# A nanobody against a gammaproteobacterial toxin

Our target is a toxin from Gammaproteobacteria: MVANTLVLKPRAEQDLERIFEYSYTEFGWQQAQQYISDLDQTFQTLAASTDLAINYDHVRPGLKAFPVGAHIVFFRATDTGIEVIRVLHQSMDYPRHV

Here is the starting nanobody, numbered sequentially along its chain: QVQLQESGGGLVQAGGSLTLSCAVSGLTSIISATGWFRQAPGKEREFVAAIYSFGGNTYYTDSVKGRFTISRDNAKNTVFLQMNSLKPEDTAVYYCAALVRFRFDPETFRNNPDYWGQGTQVTVSS

Predicted structure:
Amino acid sequence: MVANTLVLKPRAEQDLERIFEYSYTEFGWQQAQQYISDLDQTFQTLAASTDLAINYDHVRPGLKAFPVGAHIVFFRATDTGIEVIRVLHQSMDYPRHV
Amino acid sequence: QVQLQESGGGLVQAGGSLTLSCAVSGLTSIISATGWFRQAPGKEREFVAAIYSFGGNTYYTDSVKGRFTISRDNAKNTVFLQMNSLKPEDTAVYYCAALVRFRFDPETFRNNPDYWGQGTQVTVSS
């Protein structure tokens, strides 16, 4: 099976750090670890099948979005997988942040 | 601060099996990967195996593929290395290691893990 490539842009990495820190403070280590694990599982699924995502071309050409938990994953397809651009809380004003 | 405690080392005959355990505690940060390195006398420490917390992906150095299996029990925060078909050249001190940075590539753990255990001796006799 061909392996799919997952790339996290620096801002997406920072988003994950903030999500972990918030989750750790509110719910403890195990919940925080699990939530990041759930996000990563979603990234891997999207890397294998980008057709599952919502097309956001009207905001930025090639932009795709997929909801997971309290967040939305913004990414673009690449030749070998996906590039995660941001992971934003569902209450945020997405065009301002992507 | 993350702490790692290995157990399960010992003396075993060639062809035999051992299971190493690494108990992970001091859980204050993400753990992206946990795994094993080994160091034989007079040699540099080398990567053996890793398991990533996310997706469950596993990676092995070539000389142990098909013989060693890394696994994780999340409820116990423990990582295992099942070593089968042991050979005298597997004799080494085995170290558990952990990566606590948000990196999901296999090379970051192999090259620069963040925390180390104290090591457990594995000796394989002829």

Every structure and outcome here is a model's prediction, with no binding measured.

## 1. F54->H

We begin in the binder's CDR2, where F54 lies against the toxin's helical residues I36, S37 and D40. The first candidate puts histidine there.

The model finds it far less likely to bind and cannot place it reliably. Histidine keeps a ring, but a smaller, more polar one, probably a poor cover for the target's I36. The starting design remains our best so far, the incumbent.

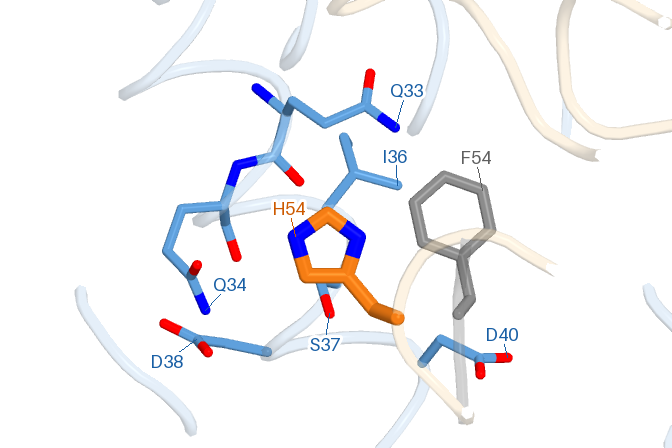
F54->H overlaid on the earlier pose near target I36, S37 and D40, with the old side chain gray, the new orange and target residues blue. Only one of the repeated predictions is pictured each time, with dashes for its possible hydrogen bonds; the text follows the consensus of the predictions, so the two can differ.

## 2. F104->Y

Over in CDR3, F104 touches the target's L8 and L16. What happens if we add a hydroxyl?

Binding is about as likely as before, by the model, so we keep phenylalanine. Tyrosine trades those contacts for target L6 and D40, hydrogen bonding to the latter, while binder F102 gains target L8 and stops packing against E17. Perhaps gains and losses cancel.

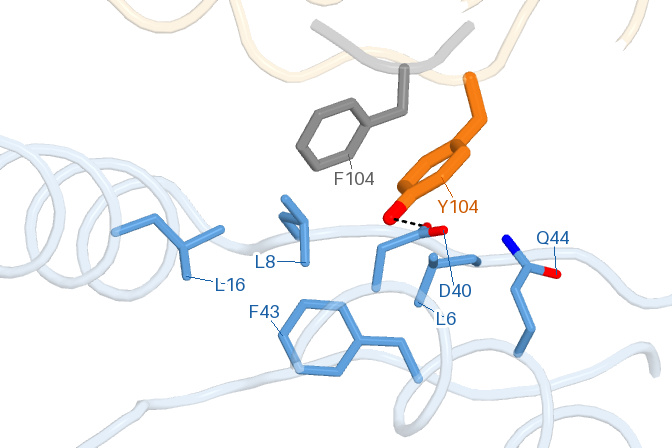
F104->Y among target L6, L8, L16 and D40.

## 3. F102->N

The binder's F102, also in CDR3, nestles among target L16, E17, F20 and I36. We try asparagine.

Predicted binding becomes far less likely, and no dependable pose emerges. A small polar amide presumably cannot replace a ring on this mostly greasy patch.

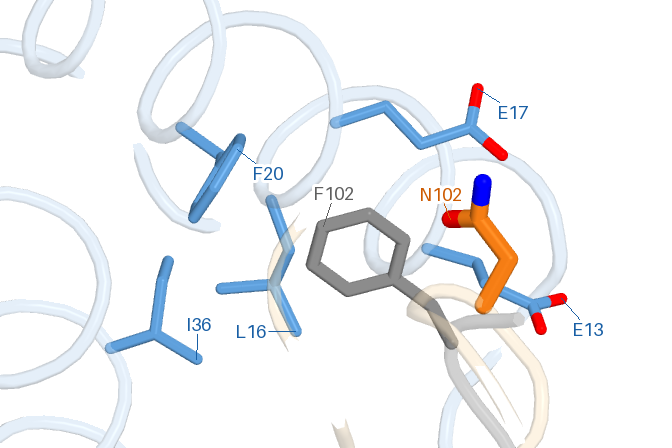
F102->N overlaid on the earlier pose, with target L16, E17, F20 and I36.

## 4. L27->E

Now to CDR1, where L27 rests on the target's W29. This change makes it glutamate.

This candidate is much less likely to bind, says the model, and its placement is uncertain. The likely cost is putting a charge where a hydrocarbon covered the tryptophan.

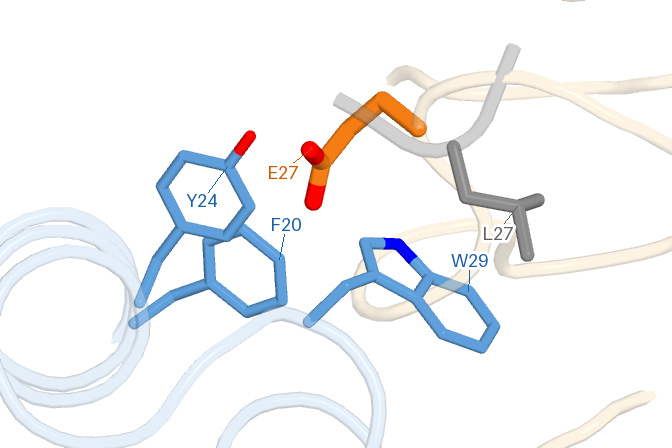
L27->E overlaid on the earlier pose, beside target Y24 and W29.

## 5. S29->V

The binder's S29 hydrogen bonds through its backbone to the target's W29. Suppose it becomes valine.

The modelled chance of binding falls sharply, with no trustworthy pose. Valine has the same backbone groups, so the contact alone doesn't explain this. Its branching may disfavor the loop shape that presents them.

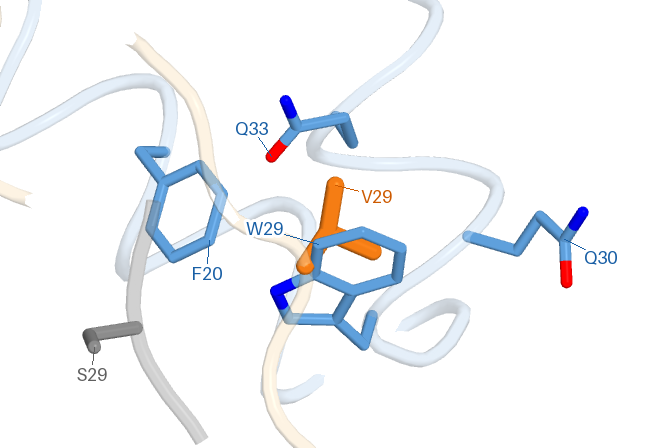
S29->V overlaid on the earlier pose, near target W29, Q30 and Q33.

## 6. T28->N

Next door in CDR1, T28 only grazes target Y24 and W29. We swap in asparagine.

By the model, binding is far less likely, and the complex is poorly defined. Such light contacts hardly account for that, so threonine may be helping to shape the loop.

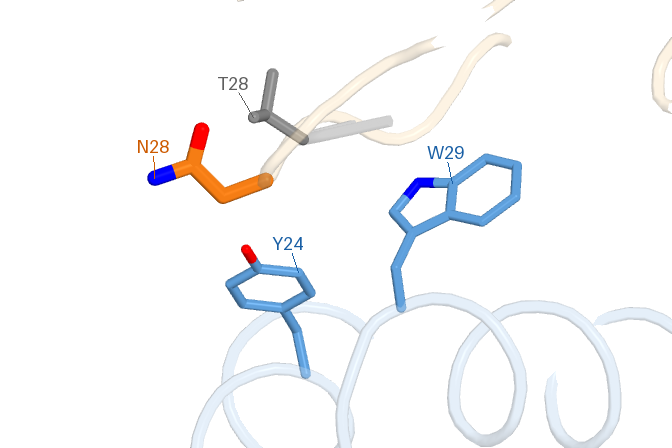
T28->N with target Y24 and W29.

## 7. F104->R

Back to the binder's F104, still against target L8 and L16. This time it becomes arginine.

The model rates this candidate far more likely to bind, and it becomes the incumbent. R104 lies along target L6 and Q44 and forms a salt bridge with D40. Binder F102 picks up target L8, and binder T28 settles against Y24. Meanwhile F102 stops packing against E17, and binder R103 loses its salt bridge to target E13.

Tyrosine also reached L6 and D40, without benefit, so the positive charge is plausibly what makes the difference.

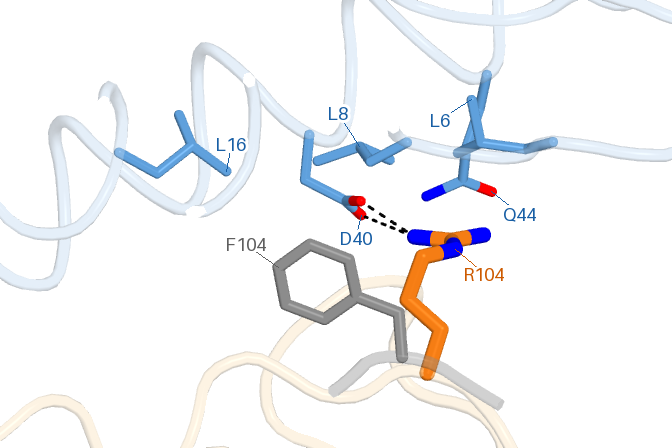
F104->R among target L6, L8, L16, D40 and Q44.

## 8. T28->I

With R104 carried forward, the binder's T28 now leans on target Y24. We try isoleucine.

The predicted likelihood of binding drops steeply. I28 holds no stable contact, and binder N74 loses a backbone hydrogen bond to target Q30. Asparagine kept the polarity and isoleucine keeps the branching, so the loop may need threonine's compact combination of both.

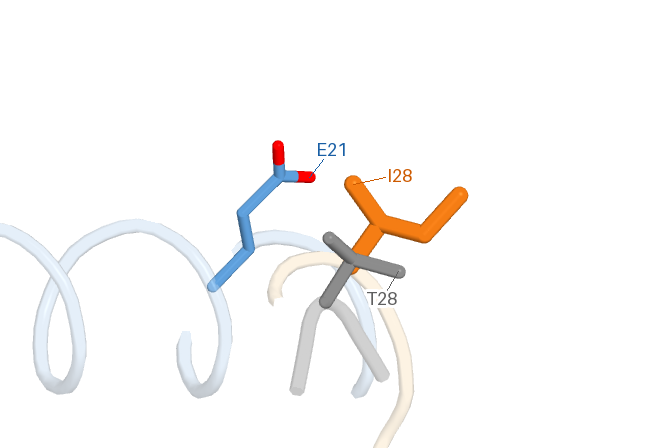
T28->I near target E21, with the earlier binder overlaid on the new pose.

## 9. F54->L

The binder's F54 still spans target I36, S37 and D40. Here it becomes leucine.

Binding is much less likely in the model. L54 retains only D40, and although binder G55 gains a backbone hydrogen bond to that residue, binder T28 leaves target Y24. Taken with histidine, this suggests the helix needs a broad nonpolar ring.

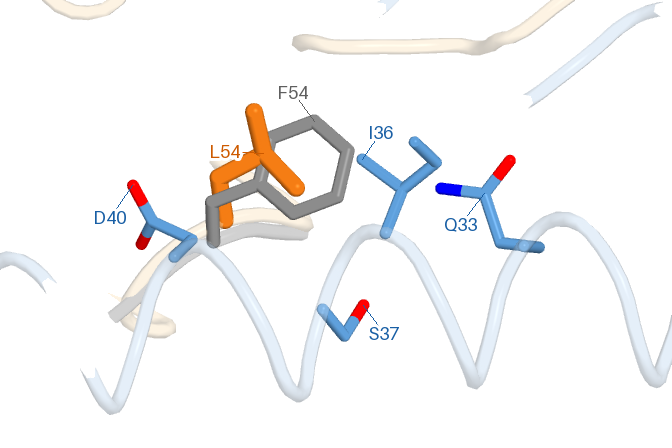
F54->L beside target Q33, I36, S37 and D40.

## 10. I31->V

In CDR1, I31 contacts the target's W29, and its backbone hydrogen bonds to Q33. Valine trims one carbon.

The model's odds of binding are essentially unchanged, and the incumbent stands. V31 keeps both interactions, so that carbon seems dispensable.

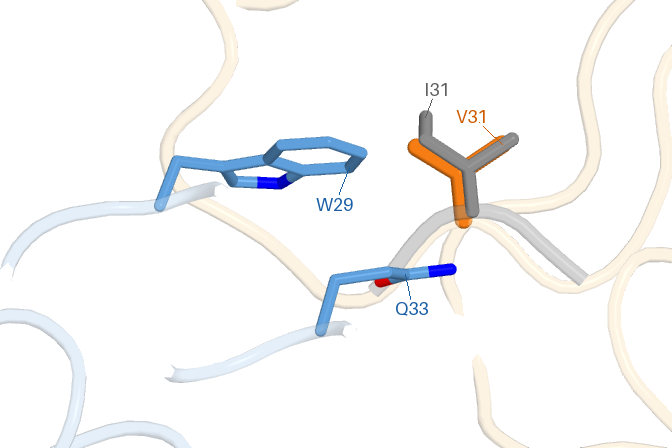
I31->V with target W29 and Q33.

## 11. I31->Y

Take the same binder I31, with its contacts to target W29 and Q33, and make it tyrosine.

We get a candidate predicted to be far less likely to bind. Y31 still touches W29, but the bond to Q33 disappears, as does the one from binder N74 to target Q30. Where valine fits, a bulky ring probably pushes the backbone out of position.

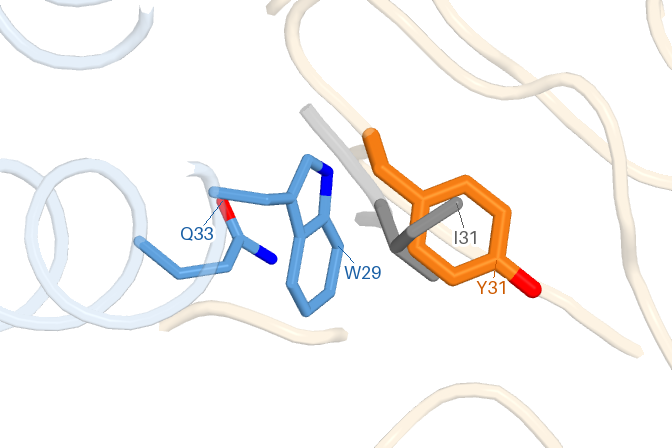
I31->Y with target W29 and Q33.

## 12. R101->G

R101, in the binder's CDR3, has no consistent contact with the toxin. Glycine removes its side chain altogether.

The model considers binding about equally likely, so arginine stays. G101 just brushes target E17, binder G55 gains a backbone hydrogen bond to target D40, and binder T28 comes off Y24. The arginine apparently contributes little here.

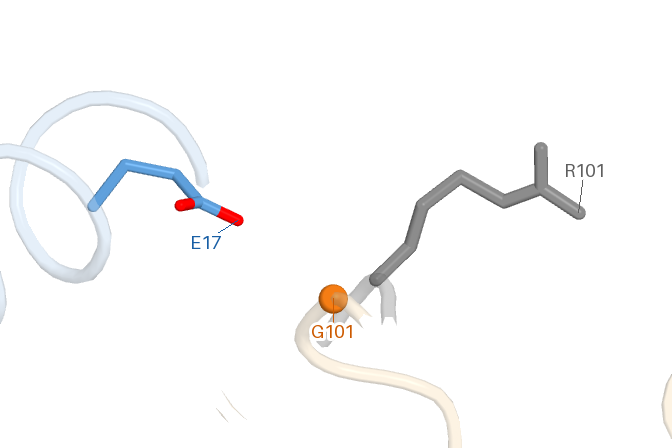
R101->G near target E17.

## 13. R104->N

The binder's R104 lies along target L6 and Q44 and pairs with D40. We substitute asparagine.

That makes binding less likely, by the model, and we keep arginine. N104 hydrogen bonds to D40 but loses L6 and Q44, and binder N74 loses its bond to target Q30. As with tyrosine, a neutral hydrogen bond seems to fall short of what arginine's charge and reach provide.

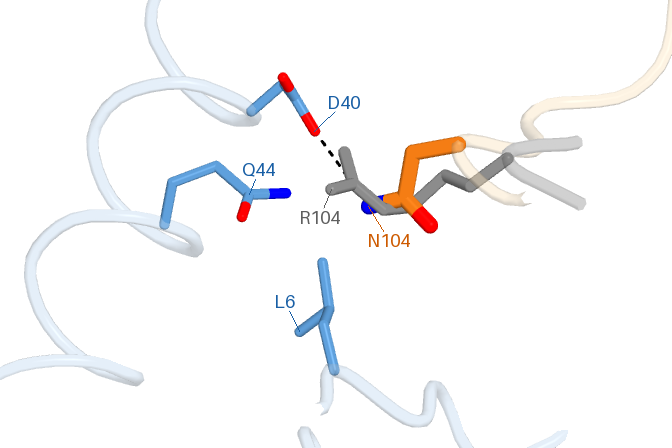
R104->N with target L6, D40 and Q44.

## 14. T108->D

Further along CDR3, T108 makes no lasting contact with the target. This candidate carries aspartate instead.

It is more likely to bind, according to the model, and takes over as incumbent. D108 has no lasting contact either, and binder T28 stops leaning on target Y24, so the contacts don't explain the gain. The acid might steady this arginine-rich loop, but that is a guess.

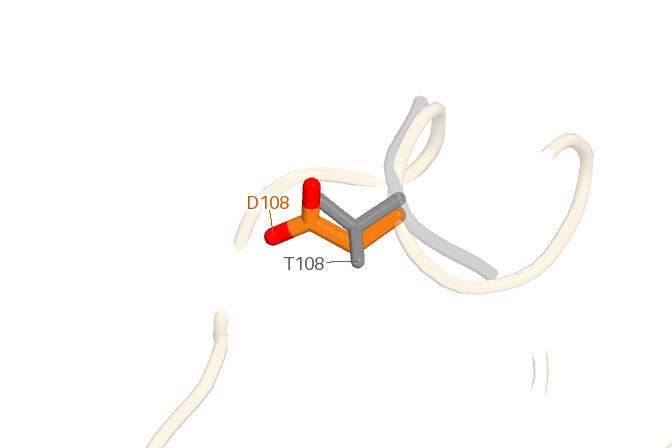
T108->D, with no target residue close enough to draw.

## 15. I30->L

We now carry both R104 and D108. In CDR1, I30 fits against the target's F20 and I36, and we try its isomer, leucine.

The model judges binding far less likely and settles on no convincing pose. Size and greasiness are the same, so the position of the branch probably matters, for the fit or for the loop's shape.

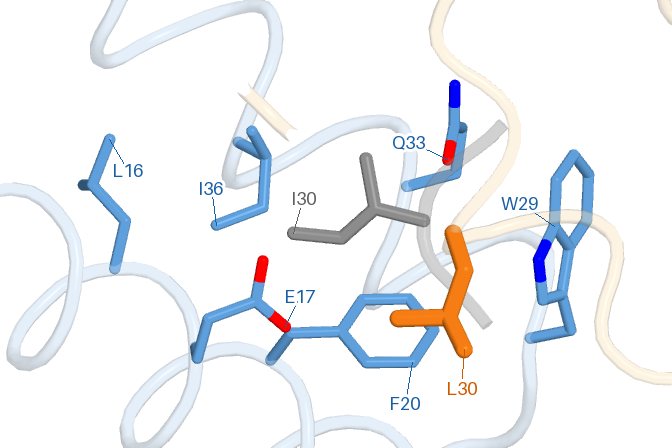
I30->L overlaid on the earlier pose, near target F20, W29 and I36.

## 16. F102->L

In the incumbent, F102 touches target L8, L16, I36 and D40, with a backbone hydrogen bond to E17. We change it to leucine.

The predicted prospect of binding falls a long way. L102 touches only L16 and E17. Binder F54 gains target F43 but loses S37, binder I30 loses target I36, and binder L27 loses a backbone hydrogen bond to target Y24. Since asparagine also fared badly, the ring's breadth seems necessary to seat the interface.

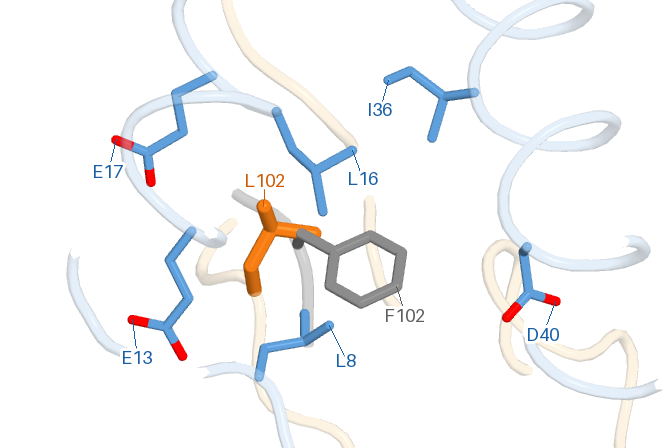
F102->L among target L8, L16, E17, I36 and D40.

## What this target wants

The best design combines F104->R and T108->D. By the model, it is far more likely to bind than the start, and its interface is confidently placed.

Its sequence is: QVQLQESGGGLVQAGGSLTLSCAVSGLTSIISATGWFRQAPGKEREFVAAIYSFGGNTYYTDSVKGRFTISRDNAKNTVFLQMNSLKPEDTAVYYCAALVRFRRDPEDFRNNPDYWGQGTQVTVSS

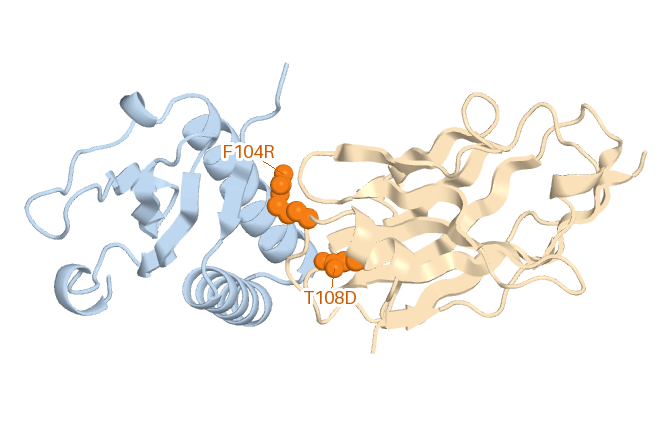
The final complex, with the target pale blue, the binder pale orange and the F104->R and T108->D side chains as orange spheres.

The predictions favor two phenylalanines on the binder: F102 across target L8, L16, I36 and D40, and F54 along the helix at I36, S37 and D40. At binder position 104, they favor a long, positive side chain that pairs with target D40 and covers L6. They also prefer aspartate at binder 108, for reasons that remain unclear.

In CDR1, they favor nonpolar L27 and a compact isoleucine or valine at 31, both against target W29, with I30 on target F20 and I36. Keeping the binder's T28 and S29 probably helps preserve the loop's backbone hydrogen bonds to target Y24, W29 and Q33.

What the predictions advise avoiding is smaller or more polar replacements for either ring, and a negative charge, extra bulk or shifted branching where CDR1 meets the toxin.